The target is a phage tail protein from Pseudomonas.

Target sequence: MARAALNIVGKTGEKYFMDSMGGTDVDCYRKEVGVYCVTGSQGMVPYPPEDVGWGYTLHPSESRAEVETYFQDGLLTIYVTMRGAPYDLKTIITLHILVPDLPASQNPPIVSTTSAGDPQPLGDTAES

Starting binder: GLYEIDYLKREIKEYSKSPEFIKASNELLDIIKRLMLNPNDEEALKLLEQKRKEVYNLLAKDYSIELAFVMGYINTKIFMVYVRGGRYKEYRR

Predicted starting complex, target first:
């Protein structure tokens, strides 16, 4: 499994910019007030970097929001509350997640047209 | 690549009304650029921690949705700097 970062737009649940050491076939949506879902991940990282907290970063204007995460059956669910009530973020949340490793070209011959130019792959110059 | 750093500097200048925030954010982006080239630059990692906190504190005073998107982009880059430097492996193996 590889590590990745994903942004969720708080008002819409839309994916915004992702960077990954592995797969990028990850989507997200807002299920209901204060509930965001992520598909294609393998859940939250078990050990975030020391100074980024429990695998997520909130915008400082919303740092008092409470965040809980739950992963089961390939679905990562993010529950957000403010003072005990479900709460839609007004900004964004950045998640640090696990994703599948890049497939070793399980398709027949390497398809050089596969997503080499993924918009979120900043691919730190690793691509071409 | 590194072009994205210049783009983010332009976005920050476009949407921020705070010279202090613009300056701190540009410094943060330069540190991130340095770490994109060498993720194990220990001096840059130390600067990153201090500058990231400074920028986050200033961001609370200069909120906009556009700057929130820029910060999401920056948060992603910070995470990936640690990942590419292997900083998380002390907690896994």

All structures and binding effects described here come from computation, not from measurement.

Trial 1 put valine in place of the binder's Met80, a helix 4 residue that lay against target Ala4, Asp19, Ser20 and Met21. Predicted affinity decreased, and the starting design remained the current lead. Valine reached only Asp19, the binder shifted, and its Thr76 lost a hydrogen bond to target Asn7. The short, branched side chain probably gave up packing without offering anything in return.

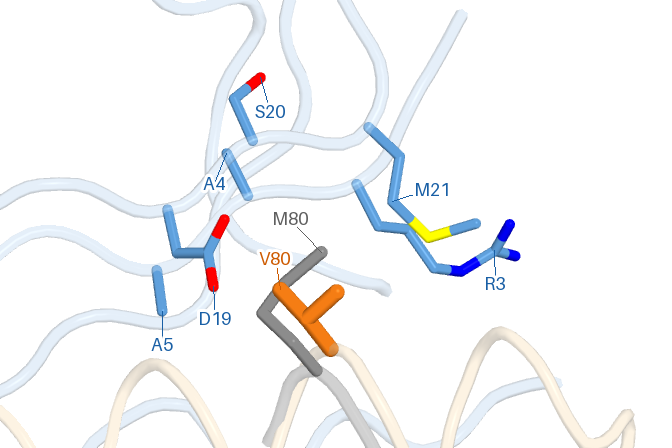
Valine (orange) in place of Met80 (gray), with target residues including Ala4, Asp19, Ser20 and Met21 in blue. In every panel, a dashed line is a polar contact in that particular model; some don't hold up in repeat predictions, and the text doesn't count them.

Trial 2 combined isoleucine in place of Lys77 with glutamine in place of Tyr91. The lysine had touched target Phe17 and formed a salt bridge with target Asp19, while the tyrosine had no stable contact. Predicted affinity decreased sharply. The binder adopted a different pose in which neither new residue engaged the target, plausibly because isoleucine cannot pair with a negative charge.

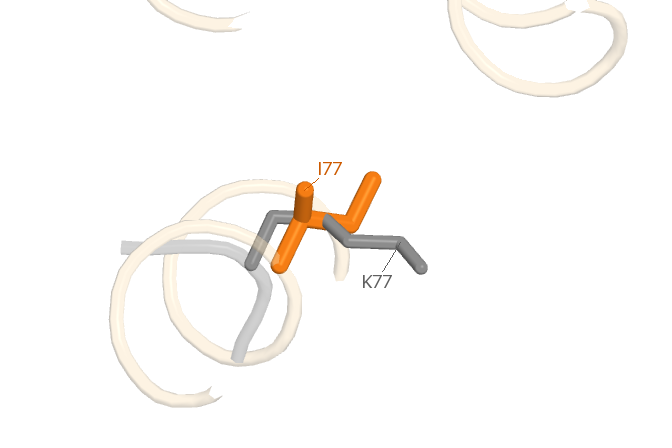
Isoleucine in place of Lys77, with the old binder overlaid on the new pose.

In trial 3, isoleucine in place of Lys77 came with histidine in place of Arg84. Both old residues had formed salt bridges with target Asp19, and the arginine also touched target Met21. A large decrease in predicted affinity followed. The binder could not be placed reliably, perhaps because Asp19 had lost its positive partners.

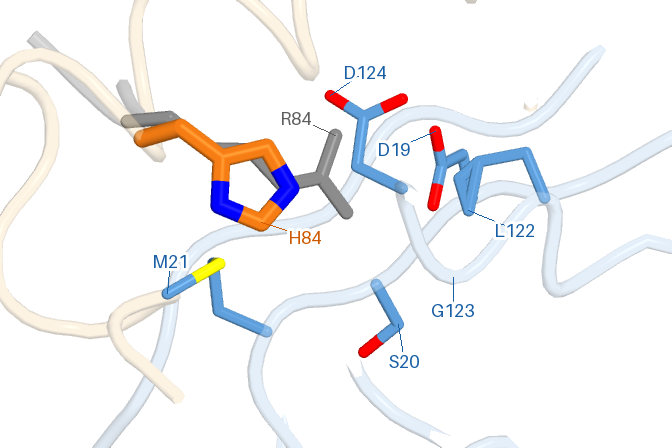
Histidine in place of Arg84, overlaid on the earlier pose near target Asp19, Ser20 and Met21.

Trial 4 introduced asparagine in place of Ala68, which rested on target Thr91, and leucine in place of Tyr91, a loop residue without a steady partner. Predicted affinity decreased. The pose shifted, with the asparagine hydrogen bonding to the backbone of target Ile92 and the leucine reaching target Trp54. These added contacts do not explain the loss.

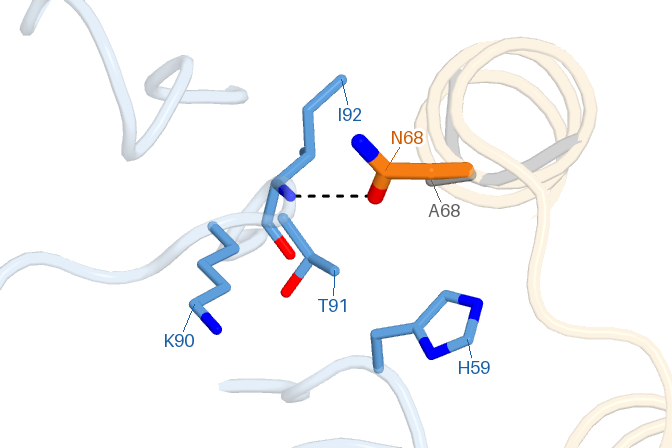
Asparagine in place of Ala68, beside target His59, Thr91 and Ile92.

Trial 5 put lysine in place of Ala60, which grazed target Pro60 from helix 3, and tyrosine in place of Phe79, which contacted target Ala5 and His96. Predicted affinity increased, and both swaps entered the current lead. In a shifted pose, the lysine lay against Pro60 and the tyrosine kept only His96. Lysine's longer hydrocarbon stem may have covered the proline ring better, though either swap could have been responsible.

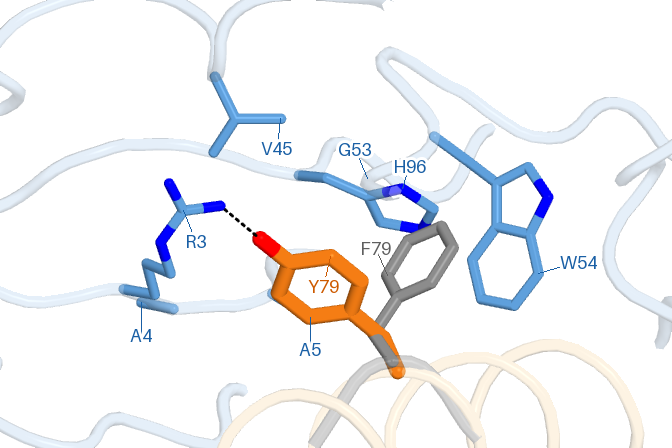
Tyrosine in place of Phe79 near target Ala5 and His96, with the old binder overlaid on the new pose.

Trial 6 paired valine in place of Ile5, which had no lasting target contact, with alanine in place of Gly72, whose backbone hydrogen bonded to target Asn7. The pair increased predicted affinity and was carried forward. The alanine settled against target Ile92 as the binder shifted and shed some contacts elsewhere. Alanine favors a helix more than glycine does and adds a nonpolar methyl group, which may have helped, but its effect was not isolated.

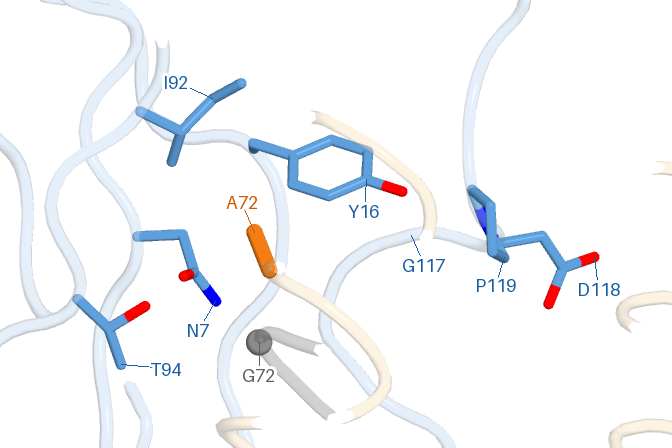
Alanine in place of Gly72, among target Asn7, Tyr16, Ile92 and Thr94.

Trial 7 tested arginine in place of Tyr56, which leaned on target Pro60, and leucine in place of Lys77, the partner of target Phe17 and Asp19. Predicted affinity decreased steeply, and no dependable pose emerged. Losing Lys77 had again accompanied a large drop, suggesting that its charge mattered, although another swap was present each time.

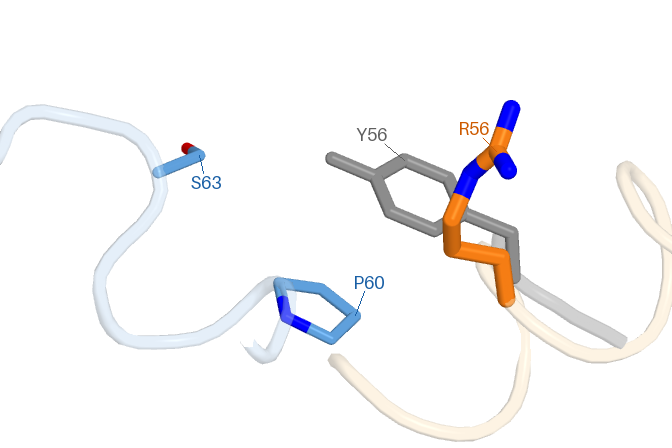
Arginine in place of Tyr56, overlaid on the earlier pose near target Pro60 and Ser63.

The only swap in trial 8 was lysine in place of Arg84, which paired with target Asp19 and touched target Met21. Predicted affinity was essentially unchanged, so arginine stayed. The lysine kept Met21 but lost the salt bridge, while binder Tyr79 and Val83 gained packing. This bridge therefore seemed dispensable, at least with a positive charge still nearby.

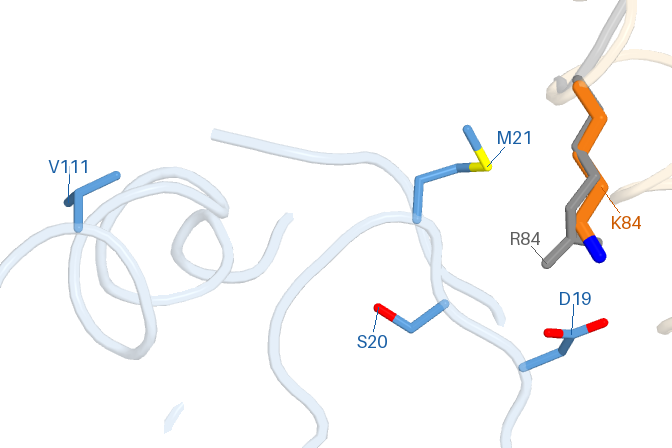
Lysine in place of Arg84, next to target Asp19, Ser20 and Met21.

Trial 9 put methionine in place of Tyr73, which touched target Phe17, and phenylalanine in place of Tyr79, which touched target His96. The result was a decrease in predicted affinity. Yet both residues reached further, methionine adding target Tyr16 and phenylalanine adding target Ala4 and Ala5. A flexible chain at position 73 may have suited the target's aromatic rings less well than another ring, but the contacts leave the cause open.

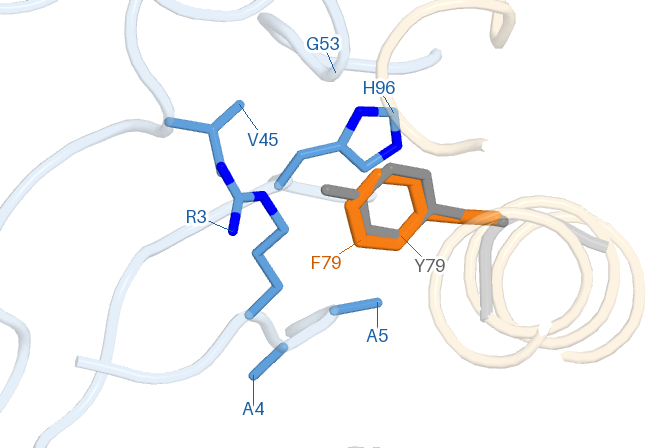
Phenylalanine in place of Tyr79, with target Ala4, Ala5 and His96.

Trial 10 placed tyrosine in place of Leu45, a helix 3 residue with no steady hold on the target. Predicted affinity increased, making this variant the current lead. The tyrosine had no stable target contact either, but binder Lys60 and Tyr73 regained target Pro60 and Tyr16, respectively, and binder Arg84 hydrogen bonded to the backbone of target Ser20. The effect was presumably indirect, perhaps through how the helices sat together.

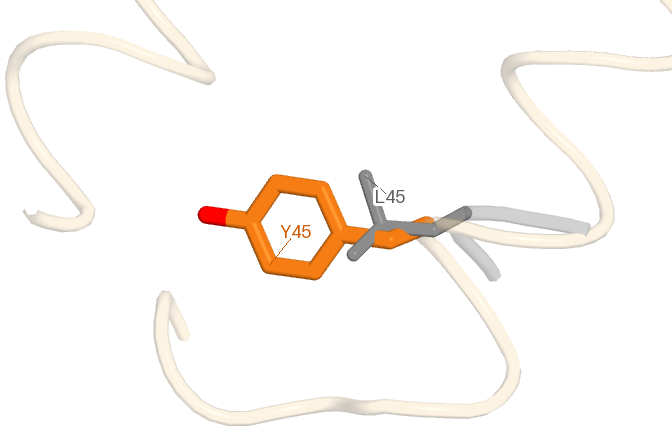
Tyrosine in place of Leu45, with no target residue close enough to show.

In trial 11, the binder received glutamate in place of Tyr3, which made no consistent target contact from helix 1. Predicted affinity held roughly steady, and the swap was dropped. Glutamate also stayed out of the interface, probably explaining why its charge mattered little.

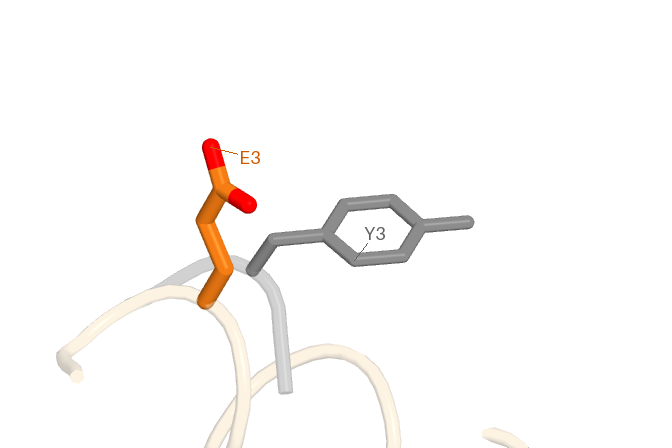
Glutamate in place of Tyr3, with no target residue near enough to draw.

Trial 12 combined valine in place of Met36, a helix 2 residue without a regular target partner, and lysine in place of Val83, which contacted target Arg3 and Met21. Predicted affinity decreased greatly, and the binder's position became uncertain. Lysine may have been repelled by Arg3, or the branched valine may have disturbed helix 2.

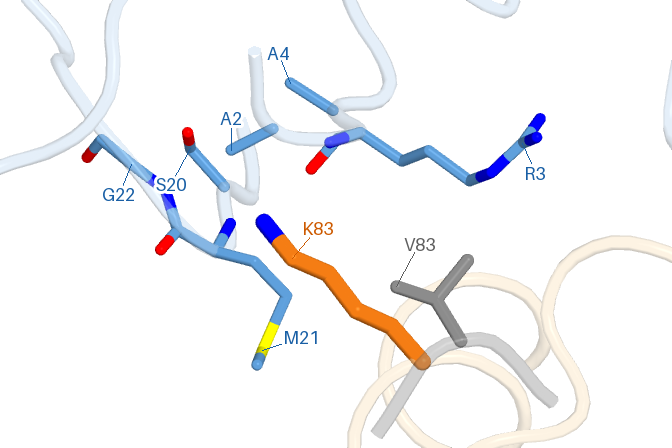
Lysine in place of Val83, overlaid on the earlier pose near target Arg3 and Met21.

Trial 13 tried serine in place of Met80, which now spanned target Ala4, Ala5, Asp19, Ser20 and Met21. There was little change in predicted affinity, and methionine was retained. Serine touched only Asp19 but formed a hydrogen bond with it. That bond may have offset the lost packing, as valine's nonpolar side chain could not.

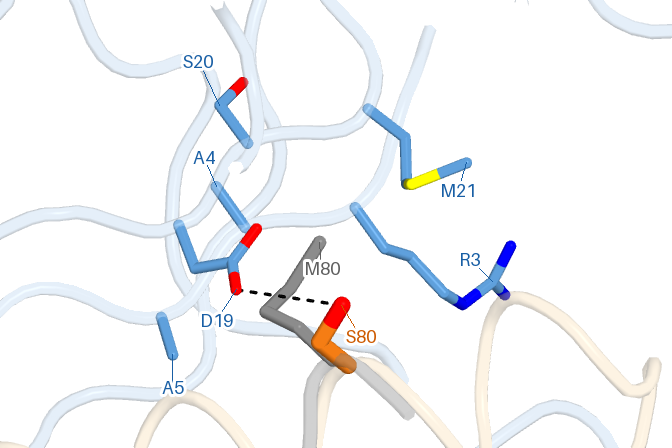
Serine in place of Met80, facing target Ala4, Ala5, Asp19, Ser20 and Met21.

Trial 14 put proline in place of Ala72, which nestled against target Tyr16 and Ile92, and lysine in place of Tyr88, which lay on target Arg3. The decrease in predicted affinity was large, with no trustworthy pose to inspect. Proline lacks the backbone hydrogen that a helix relies on and may have distorted helix 4, while lysine could have brought a like charge toward Arg3.

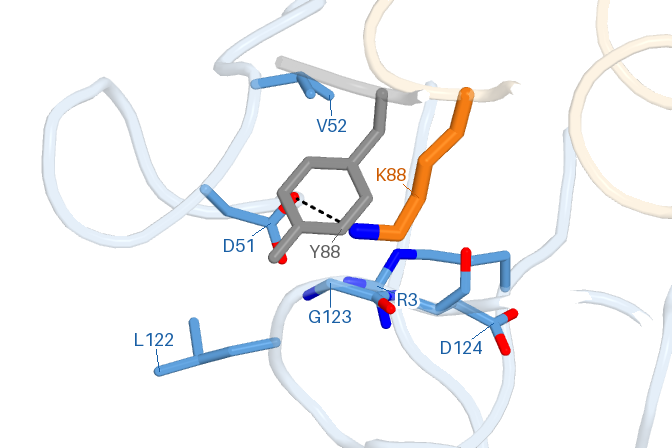
Lysine in place of Tyr88, near target Arg3, Asp51 and Val52.

Trial 15 used phenylalanine in place of Tyr73, which contacted target Tyr16 and Phe17, and isoleucine in place of Tyr79, which met target His96. Predicted affinity stayed about level, and neither swap was kept. Phenylalanine held on to Phe17, and isoleucine touched target Ala5 and His96. Apparently neither hydroxyl was essential, and position 79 could manage without a ring.

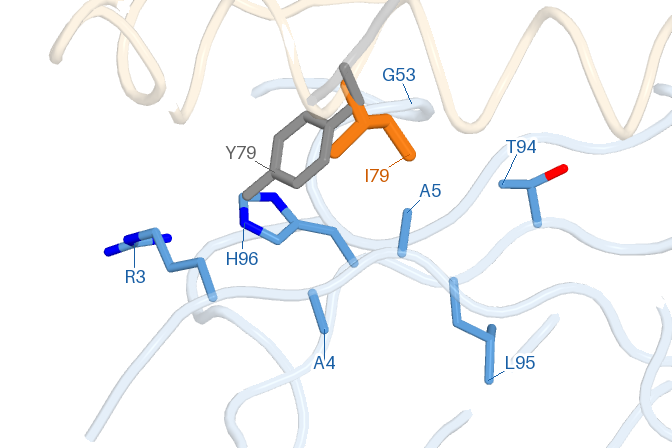
Isoleucine in place of Tyr79, beside target Ala5, Thr94 and His96.

Trial 16 examined isoleucine in place of Val70, which only brushed target Tyr16. Predicted affinity hardly moved, leaving the current lead as it was. Isoleucine made the same glancing contact, so its extra carbon probably found little surface to cover.

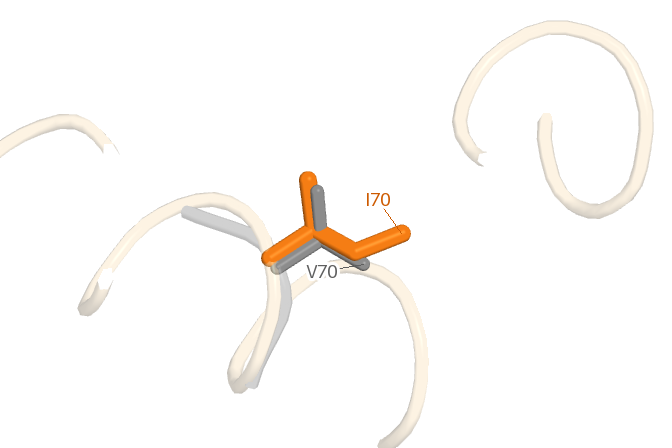
Isoleucine in place of Val70, with no target residue close enough to appear.

Trial 17 put glutamine in place of both Met36, which lacked a stable target contact, and Ala72, which touched target Tyr16 and Ile92. Predicted affinity decreased. Binder Gln72 hydrogen bonded to target Thr94 and the backbones of target Thr57 and Ile92, but the pose shifted and binder Lys60 and Met80 lost packing. Fitting in the larger side chain may have cost more than its bonds repaid, though position 36 could also have contributed.

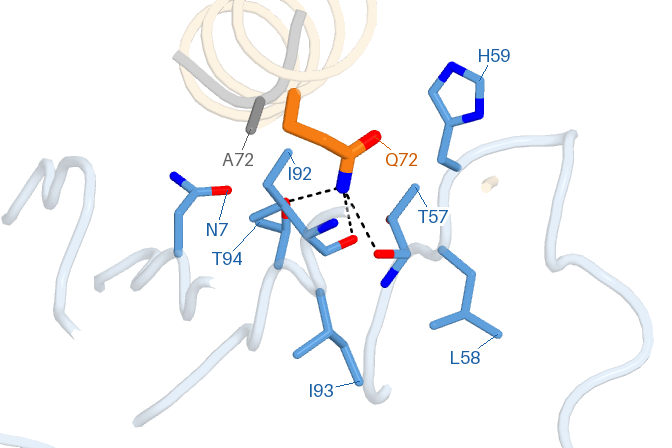
Glutamine in place of Ala72, among target Thr57, Ile92 and Thr94.

Trial 18 joined arginine in place of Lys60, which rested on target Pro60, with asparagine in place of Phe69, which covered target Val9, Tyr16 and Ile92 and made a backbone hydrogen bond to Tyr16. Predicted affinity decreased sharply. Arginine found no steady partner, and asparagine retained only Ile92. Taking a large ring off this hydrophobic patch is a likely cause, although the swaps were not tested separately.

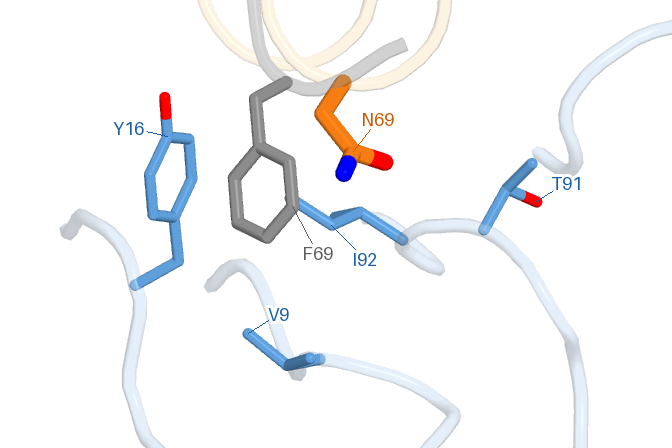
Asparagine in place of Phe69, with target Val9, Tyr16, Thr91 and Ile92.

The best design overall was the one from trial 10, with a large increase in predicted affinity over the start. It carried valine in place of Ile5, tyrosine in place of Leu45, lysine in place of Ala60, alanine in place of Gly72 and tyrosine in place of Phe79.

Final binder: GLYEVDYLKREIKEYSKSPEFIKASNELLDIIKRLMLNPNDEEAYKLLEQKRKEVYNLLKKDYSIELAFVMAYINTKIYMVYVRGGRYKEYRR

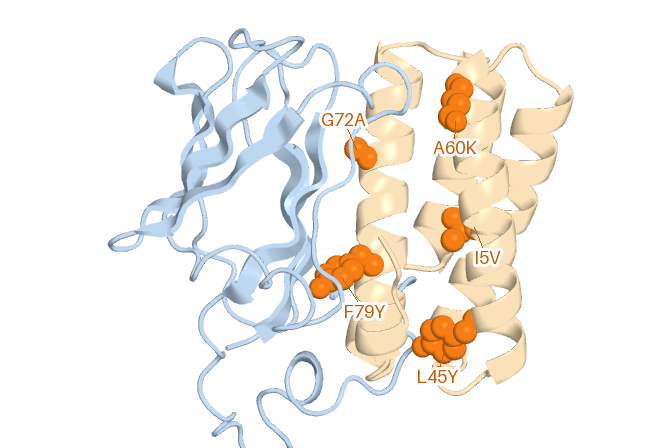
The final complex, with the target in pale blue, the binder in pale orange and side chains that differ from the start as orange spheres.

For this target, the predictions favor a binder that lays helix 4 against the target's strands while Tyr56, Leu59 and Lys60 of helix 3 gather around target Pro60. On the hydrophobic patch of target Val9, Tyr16, Phe17 and Ile92, they favor aromatic rings at binder positions 69 and 73, with a small alanine at 72. Near target Asp19, they favor a positive side chain at 77 and accept either arginine or lysine at 84. Position 79 can meet target His96 with tyrosine or, alongside phenylalanine at 73, isoleucine. Position 80 can offer methionine's broad packing or serine's hydrogen bond. Outside the contact surface, tyrosine is preferred to leucine at 45.

The predictions argue against valine at binder position 80. With less certainty, because those swaps came in pairs, they also argue against removing the charge at 77, a small polar residue at 69, proline or glutamine at 72, and lysine at 83 or 88 beside target Arg3. Extra contacts alone were a poor guide, since several variants gained them while predicted affinity decreased.